# Designing a minibinder for a YlxR domain-containing protein

The target is a YlxR domain-containing protein from Bacillota.

Target sequence: MKKIPMRMCVVTRERYPKMELLRIVKTSDGIVVDKTGKVNGHGCYIKRDIEVLNKARKNKILNRIFECDIDESIYEEIEKNID

Starting binder sequence: GIIDELIEMLKDIRKEARKAAKKGKVTKKDLKKVRKMHRKQLKVASKHPDQDVRDRFYELYAVILPRDAKEMYKAVTDLLKYAKSLQ

Every structure and binding outcome here is a prediction, with no experimental measurement behind it.

## The face of the binder's third helix

Problem: Is the P66A mutant predicted to bind the target more tightly than the starting design?

Solution: Yes, it is predicted to bind more tightly. Binder P66 only grazes target R13, whereas A66 rests against it. Along the same helix, D55 gains contact with target G43, and Y58 with target C44 and the backbone of target I65. Removing proline may let the helix sit more regularly. P66A is carried forward.

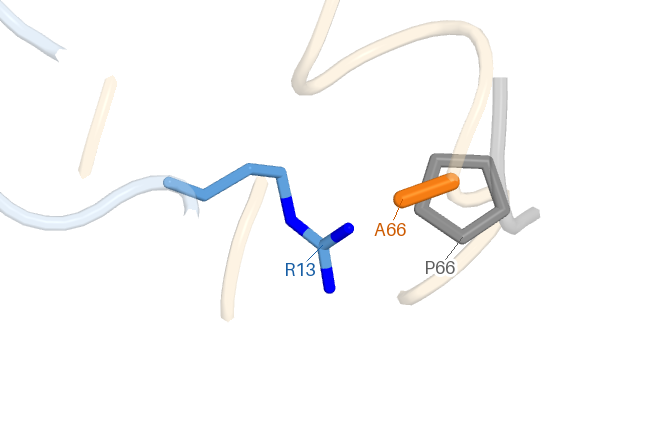
P66A, with the old side chain in gray, the new one in orange and target R13 in blue. The close-ups each come from a single predicted structure, whose polar contacts are dashed; the text follows the consensus of the predictions, so the two can differ.

Problem: If the best design so far acquires Y58L, which way would binding move?

Solution: Probably nowhere; predicted binding stays flat. Leucine keeps the tyrosine's contacts with target H42, G43, C44 and I65, but loses target F66 and the hydrogen bond to the I65 backbone. Covering this patch seems to matter more than that bond. Y58 stays.

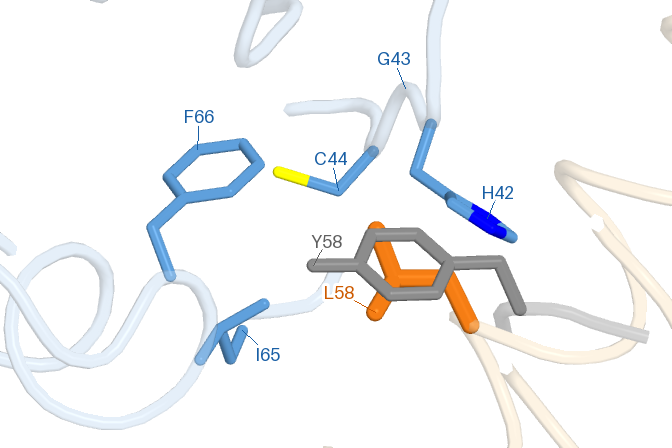
Y58L beside target H42, G43, C44, I65 and F66.

Problem: Would D55F with E59K likely compromise the binder's hold?

Solution: Yes, the predicted hold is far weaker. Binder D55 and E59 normally form salt bridges with target R23 and R15, respectively, and the mutant cannot be placed reliably. A bulky ring and a positive charge plausibly suit this basic surface poorly, though neither change can be blamed alone.

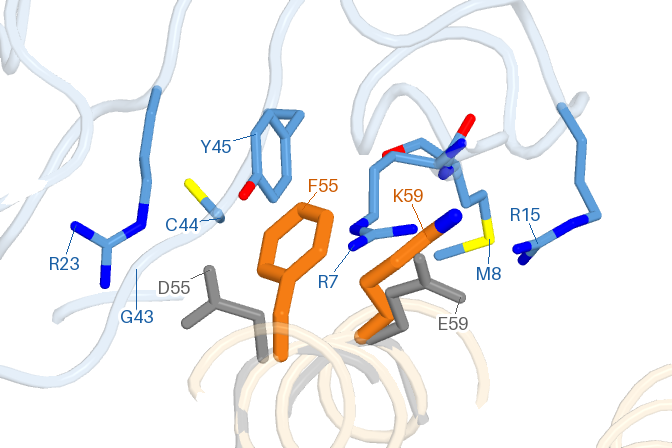
D55F and E59K laid onto the earlier design's pose, near target M8, R15, R23 and Y45.

Problem: Does the D55L mutant bind more tightly than the best design so far?

Solution: No; predicted binding is weaker. Aspartate pairs with target R23, hydrogen-bonds to Y45 and touches G43, while leucine meets only target R7. Binder Q51 also loses target R23 and G37. A larger, greasy side chain may be awkward in this polar spot.

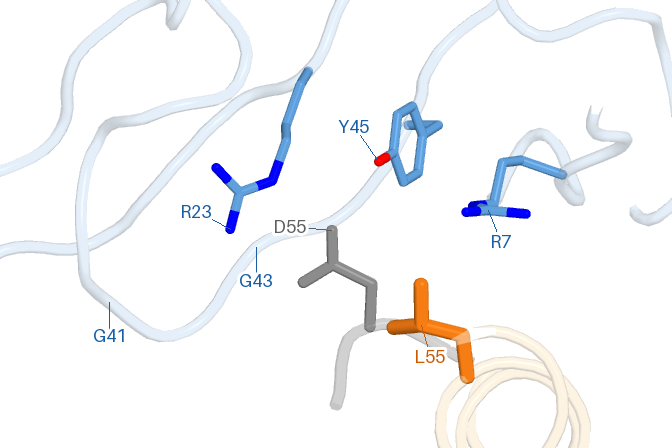
D55L among target R7, R23, G41, G43 and Y45.

## Around target M8, V10 and R13

Problem: Suppose the best design so far acquires A62T. Where does binding go?

Solution: It is expected to stay level. Binder A62 touches target V10, and threonine extends that contact to target R13 and I65. There appears to be room for a slightly larger residue, but no reward for it, so A62 stays.

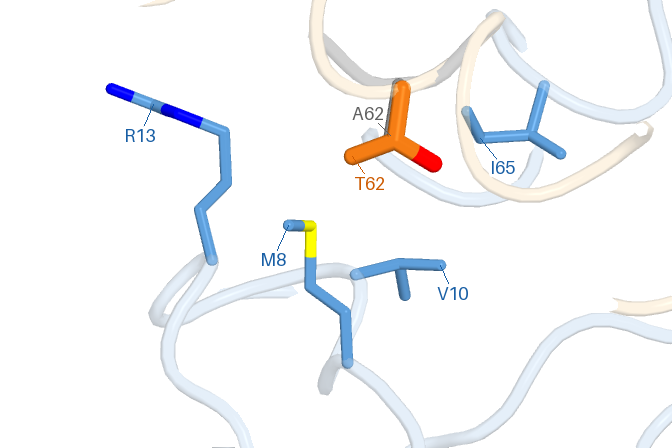
A62T beside target M8, V10, R13 and I65.

Problem: Would V63E likely loosen the binder's grip?

Solution: Yes, the modelled grip loosens. Like valine, glutamate lies against target M8, and it adds a salt bridge to target R13. However, E71 on the binder's fourth helix loses its own bridge and packing with R13. The new pair seems to displace a useful one.

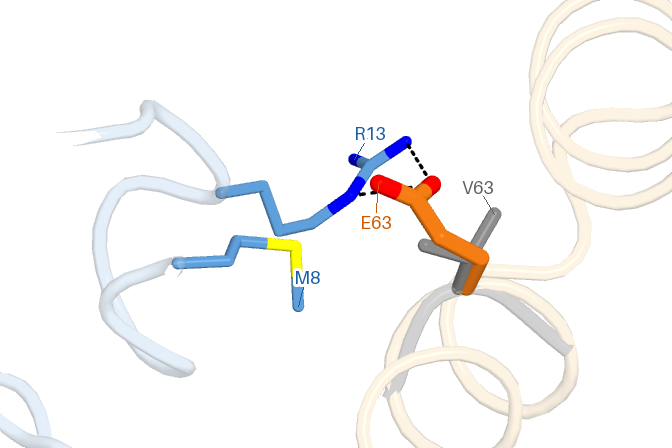
V63E with target M8 and R13.

Problem: Is the A62L mutant a tighter binder than the best design so far?

Solution: No; its computed binding is weaker. Leucine keeps alanine's contact with target V10 and reaches target I65, but binder R39 loses its salt bridge to target E67, and binder Y58 leaves target C44. The extra bulk probably nudges the binder out of place.

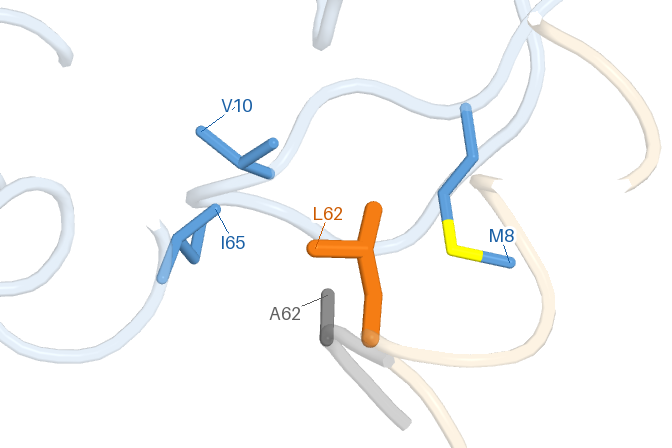
A62L beside target M8, V10 and I65.

## The target's basic patch and neighboring loop

Problem: With D55A added to the best design so far, which direction would binding take?

Solution: Most likely neither; the prediction is about the same. Alanine trades the contacts with target R23, G43 and Y45 for one with R7, and binder Q51 loses its partners, just as with D55L. The salt bridge therefore looks dispensable, and leucine's penalty may come from size, although the contacts do not distinguish the two. D55 stays.

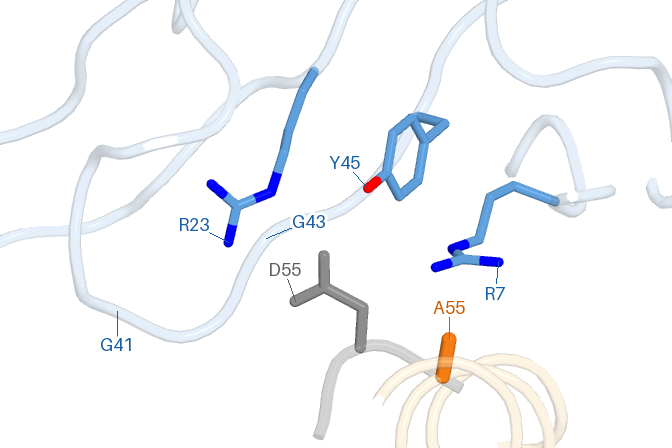
D55A among target R7, R23, G41, G43 and Y45.

Problem: Would D55T with E59Q likely compromise the hold on the target?

Solution: Yes, severely, according to the prediction. No dependable bound arrangement emerges. Binder E59 normally pairs with target R15, lies against target M8 and hydrogen-bonds to its backbone. Since D55A is tolerated, suspicion falls on losing the charge at 59, but threonine at 55 could also contribute.

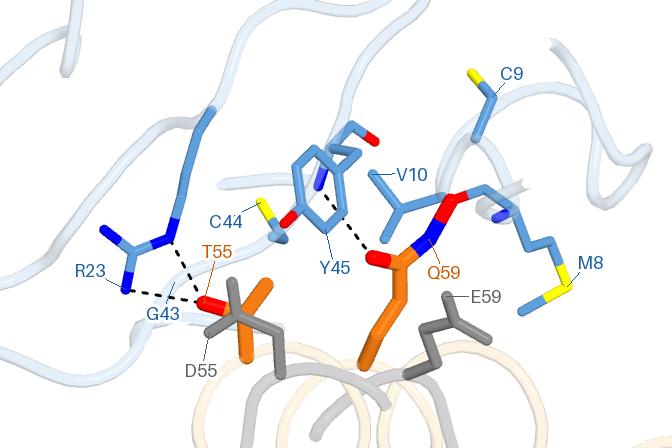
D55T and E59Q near target M8, V10, R23 and Y45.

Problem: Does the R54Y mutant hold the target more tightly than the best design so far?

Solution: No; weaker binding is predicted. Binder R54 just brushes target N40. Tyrosine settles against target H42, while binder Q51 loses its contacts with target R23 and G37. The large, rigid ring may fit poorly here, though the contacts leave the cause open.

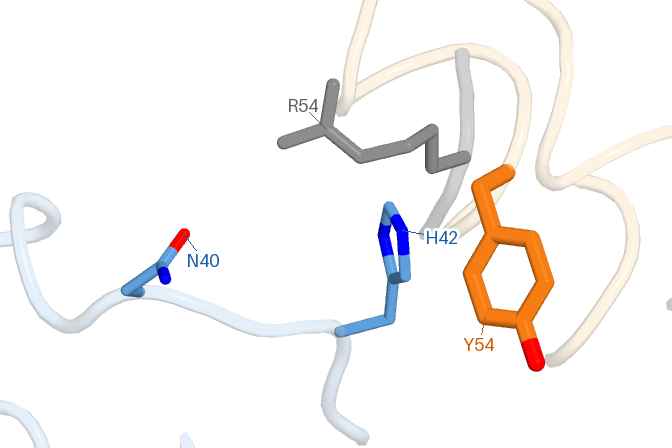
R54Y with target N40 and H42.

Problem: If the best design so far takes on D52P and E59K, how would binding move?

Solution: Sharply downward, the prediction says. Binder D52 normally forms salt bridges with target R7 and K18, and the mutant has no trustworthy placement. Proline may disturb the helix, and lysine at 59 may repel target R15. The effects cannot be separated, but a large drop again accompanies the loss of E59.

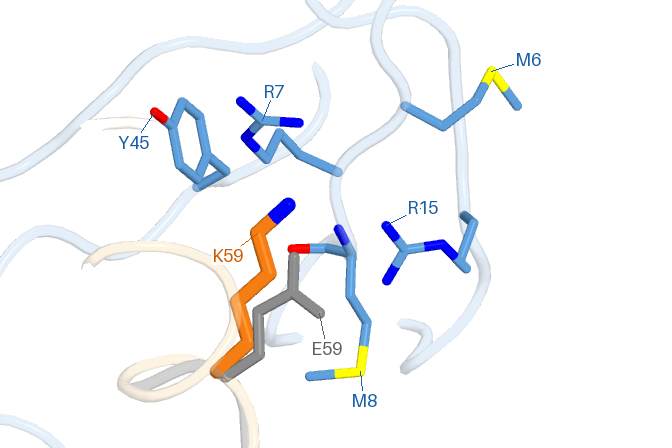
E59K laid onto the earlier design's pose, near target R7, M8, R15 and Y45.

## Toward the two ends of the binder's third helix

Problem: Would D52E with A66L likely weaken the binder's hold?

Solution: Yes, the hold is expected to weaken. E52 keeps the salt bridges to target R7 and K18 but no longer packs against R7. L66 still touches target R13, yet binder D55, Y58 and E71 each lose some packing. Either larger side chain could be shifting the helix.

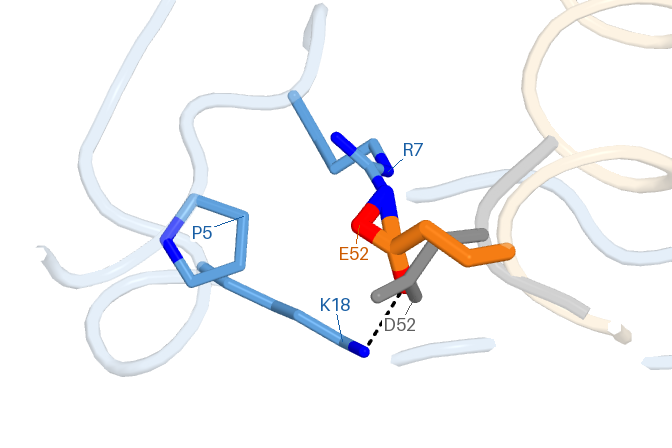
D52E beside target P5, R7 and K18.

Problem: Does the L65R mutant bind more tightly than the best design so far?

Solution: No; modelled binding is weaker. Binder L65 nestles against target R64 and I65, with a backbone hydrogen bond to R64. Arginine gives these up and puts a positive charge beside R64, while binder D55 and Y58 lose some packing. Repulsion and lost nonpolar contact probably both count.

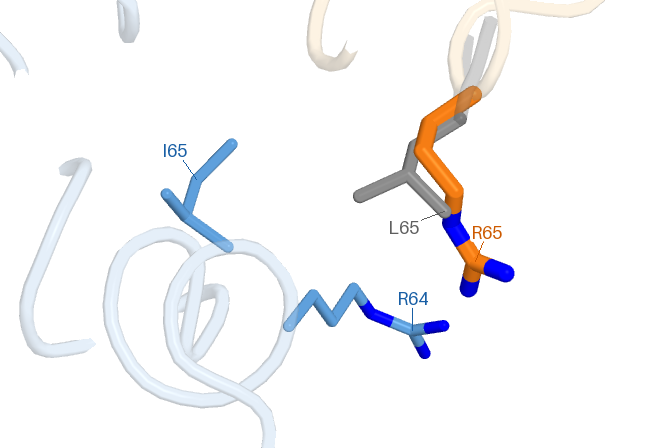
Binder L65R with target R64 and I65.

Problem: Suppose the change is L65I instead. Which way does binding go?

Solution: Probably nowhere; computed binding holds steady. Isoleucine preserves the packing with target R64 and I65 and the backbone hydrogen bond, suggesting that either aliphatic shape will do. The binder keeps L65.

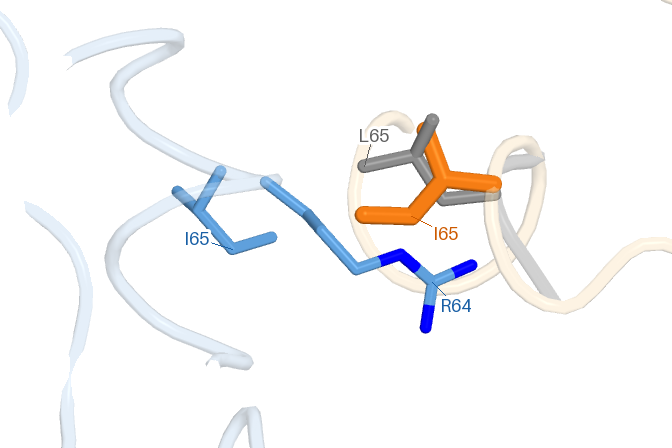
Binder L65I with target R64 and I65.

Problem: Would D52K with Y61H likely compromise the binder's grip?

Solution: Unlikely; the grip is predicted to tighten. K52 still touches target R7 but forfeits the salt bridges to R7 and K18. H61 gives up tyrosine's contacts with target E67, stays against target I65 and gains a hydrogen bond to its backbone. That bond may outweigh the lost bridges, but neither change is tested alone. Both are carried forward with P66A.

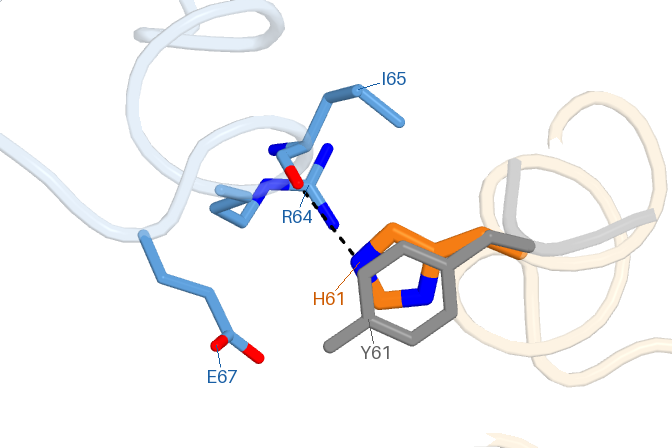
Y61H beside target R64, I65 and E67.

## Across target H42, R23 and V10

Problem: On this updated best design so far, does Y58L give tighter binding?

Solution: No, predicted binding is essentially unchanged. Leucine covers the same target residues as tyrosine, this time including F66, without the hydrogen bond to the target I65 backbone. Binder D55 also loses its hydrogen bond to target Y45. Packing again appears sufficient, and Y58 stays.

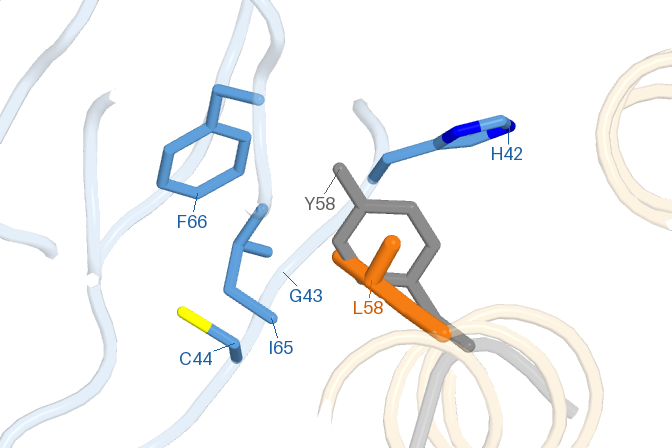
Y58L against target H42, G43, C44, I65 and F66.

Problem: If the best design so far acquires Q51Y, where would binding head?

Solution: Far downward, by prediction. Binder Q51 hydrogen-bonds to target R23 and the G37 backbone. Tyrosine still leans on R23 but bonds to target K18 instead. D55A sheds the glutamine's bonds without penalty, so their loss alone is a poor explanation; accommodating the ring may be the difficulty.

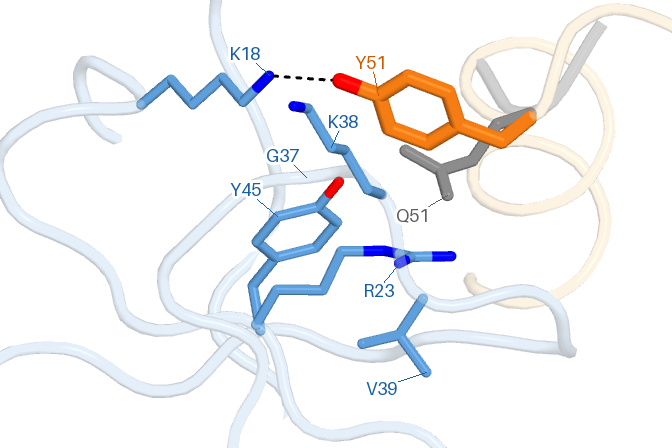
Q51Y among target K18, R23, G37, K38, V39 and Y45.

Problem: Would R54L likely undermine the hold on the target?

Solution: Unlikely; the modelled hold tightens. In the best design so far, R54 has a backbone hydrogen bond with target H42. Leucine packs against H42 instead, and binder Q51 moves from target R23 and G37 to the G41 backbone. Tyrosine also reaches H42 in an earlier design yet fares worse, so leucine's more compact shape may be what helps. R54L is carried forward.

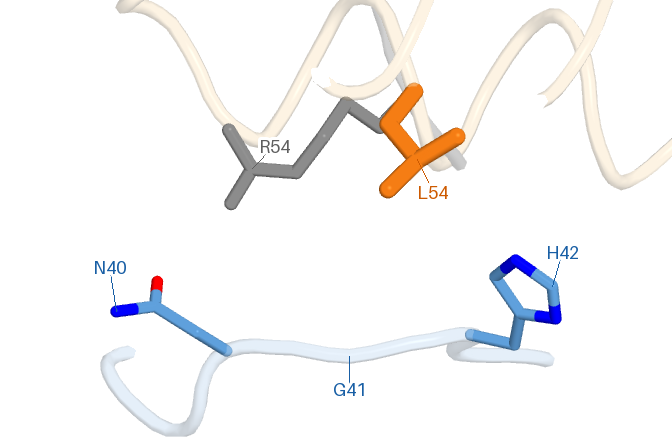
R54L beside target N40, G41 and H42.

Problem: With L54 in place, does the A62L mutant bind more tightly than the best design so far?

Solution: No; predicted binding is far weaker. Binder A62 sits against target V10, whereas the leucine mutant cannot be positioned with confidence. Together with the earlier A62L result, this suggests too little room for leucine. A62 stays.

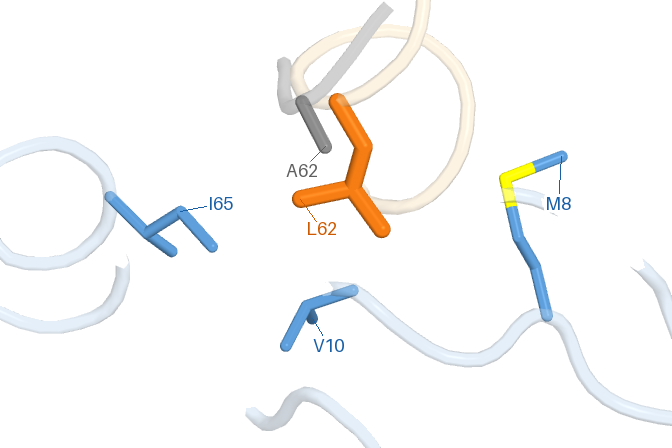
A62L near target M8, V10 and I65.

## The whole interface

The best design overall carries D52K, R54L, Y61H and P66A, and is predicted to bind far better than the start.

Final binder sequence: GIIDELIEMLKDIRKEARKAAKKGKVTKKDLKKVRKMHRKQLKVASKHPDQKVLDRFYELHAVILARDAKEMYKAVTDLLKYAKSLQ

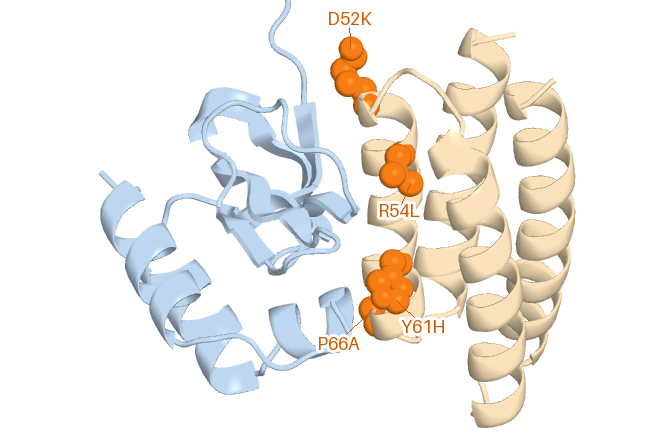
The final complex, with the target in pale blue, the binder in pale orange and side chains that differ from the start as orange spheres.

The predictions favor an interface carried by the binder's third helix. Its nonpolar contacts call for leucine at 54 against target H42, tyrosine or leucine at 58 across target H42, G43, C44 and I65, and leucine or isoleucine at 65 against target R64 and I65. Small residues suit the close approaches: alanine or threonine at 62 by target V10, and alanine at 66 by target R13. Histidine at 61, bonded to the target I65 backbone, is favored in combination with lysine at 52.

Among the binder's acids, the predictions support keeping E59 opposite target R15, although it is only ever changed alongside another residue, and leaving E71 paired with target R13. The acids at 52 and 55 appear more negotiable. On the binder, the predictions argue against tyrosine at 51 or 54, leucine at 55 or 62, a competing glutamate at 63, arginine at 65 and proline at 66.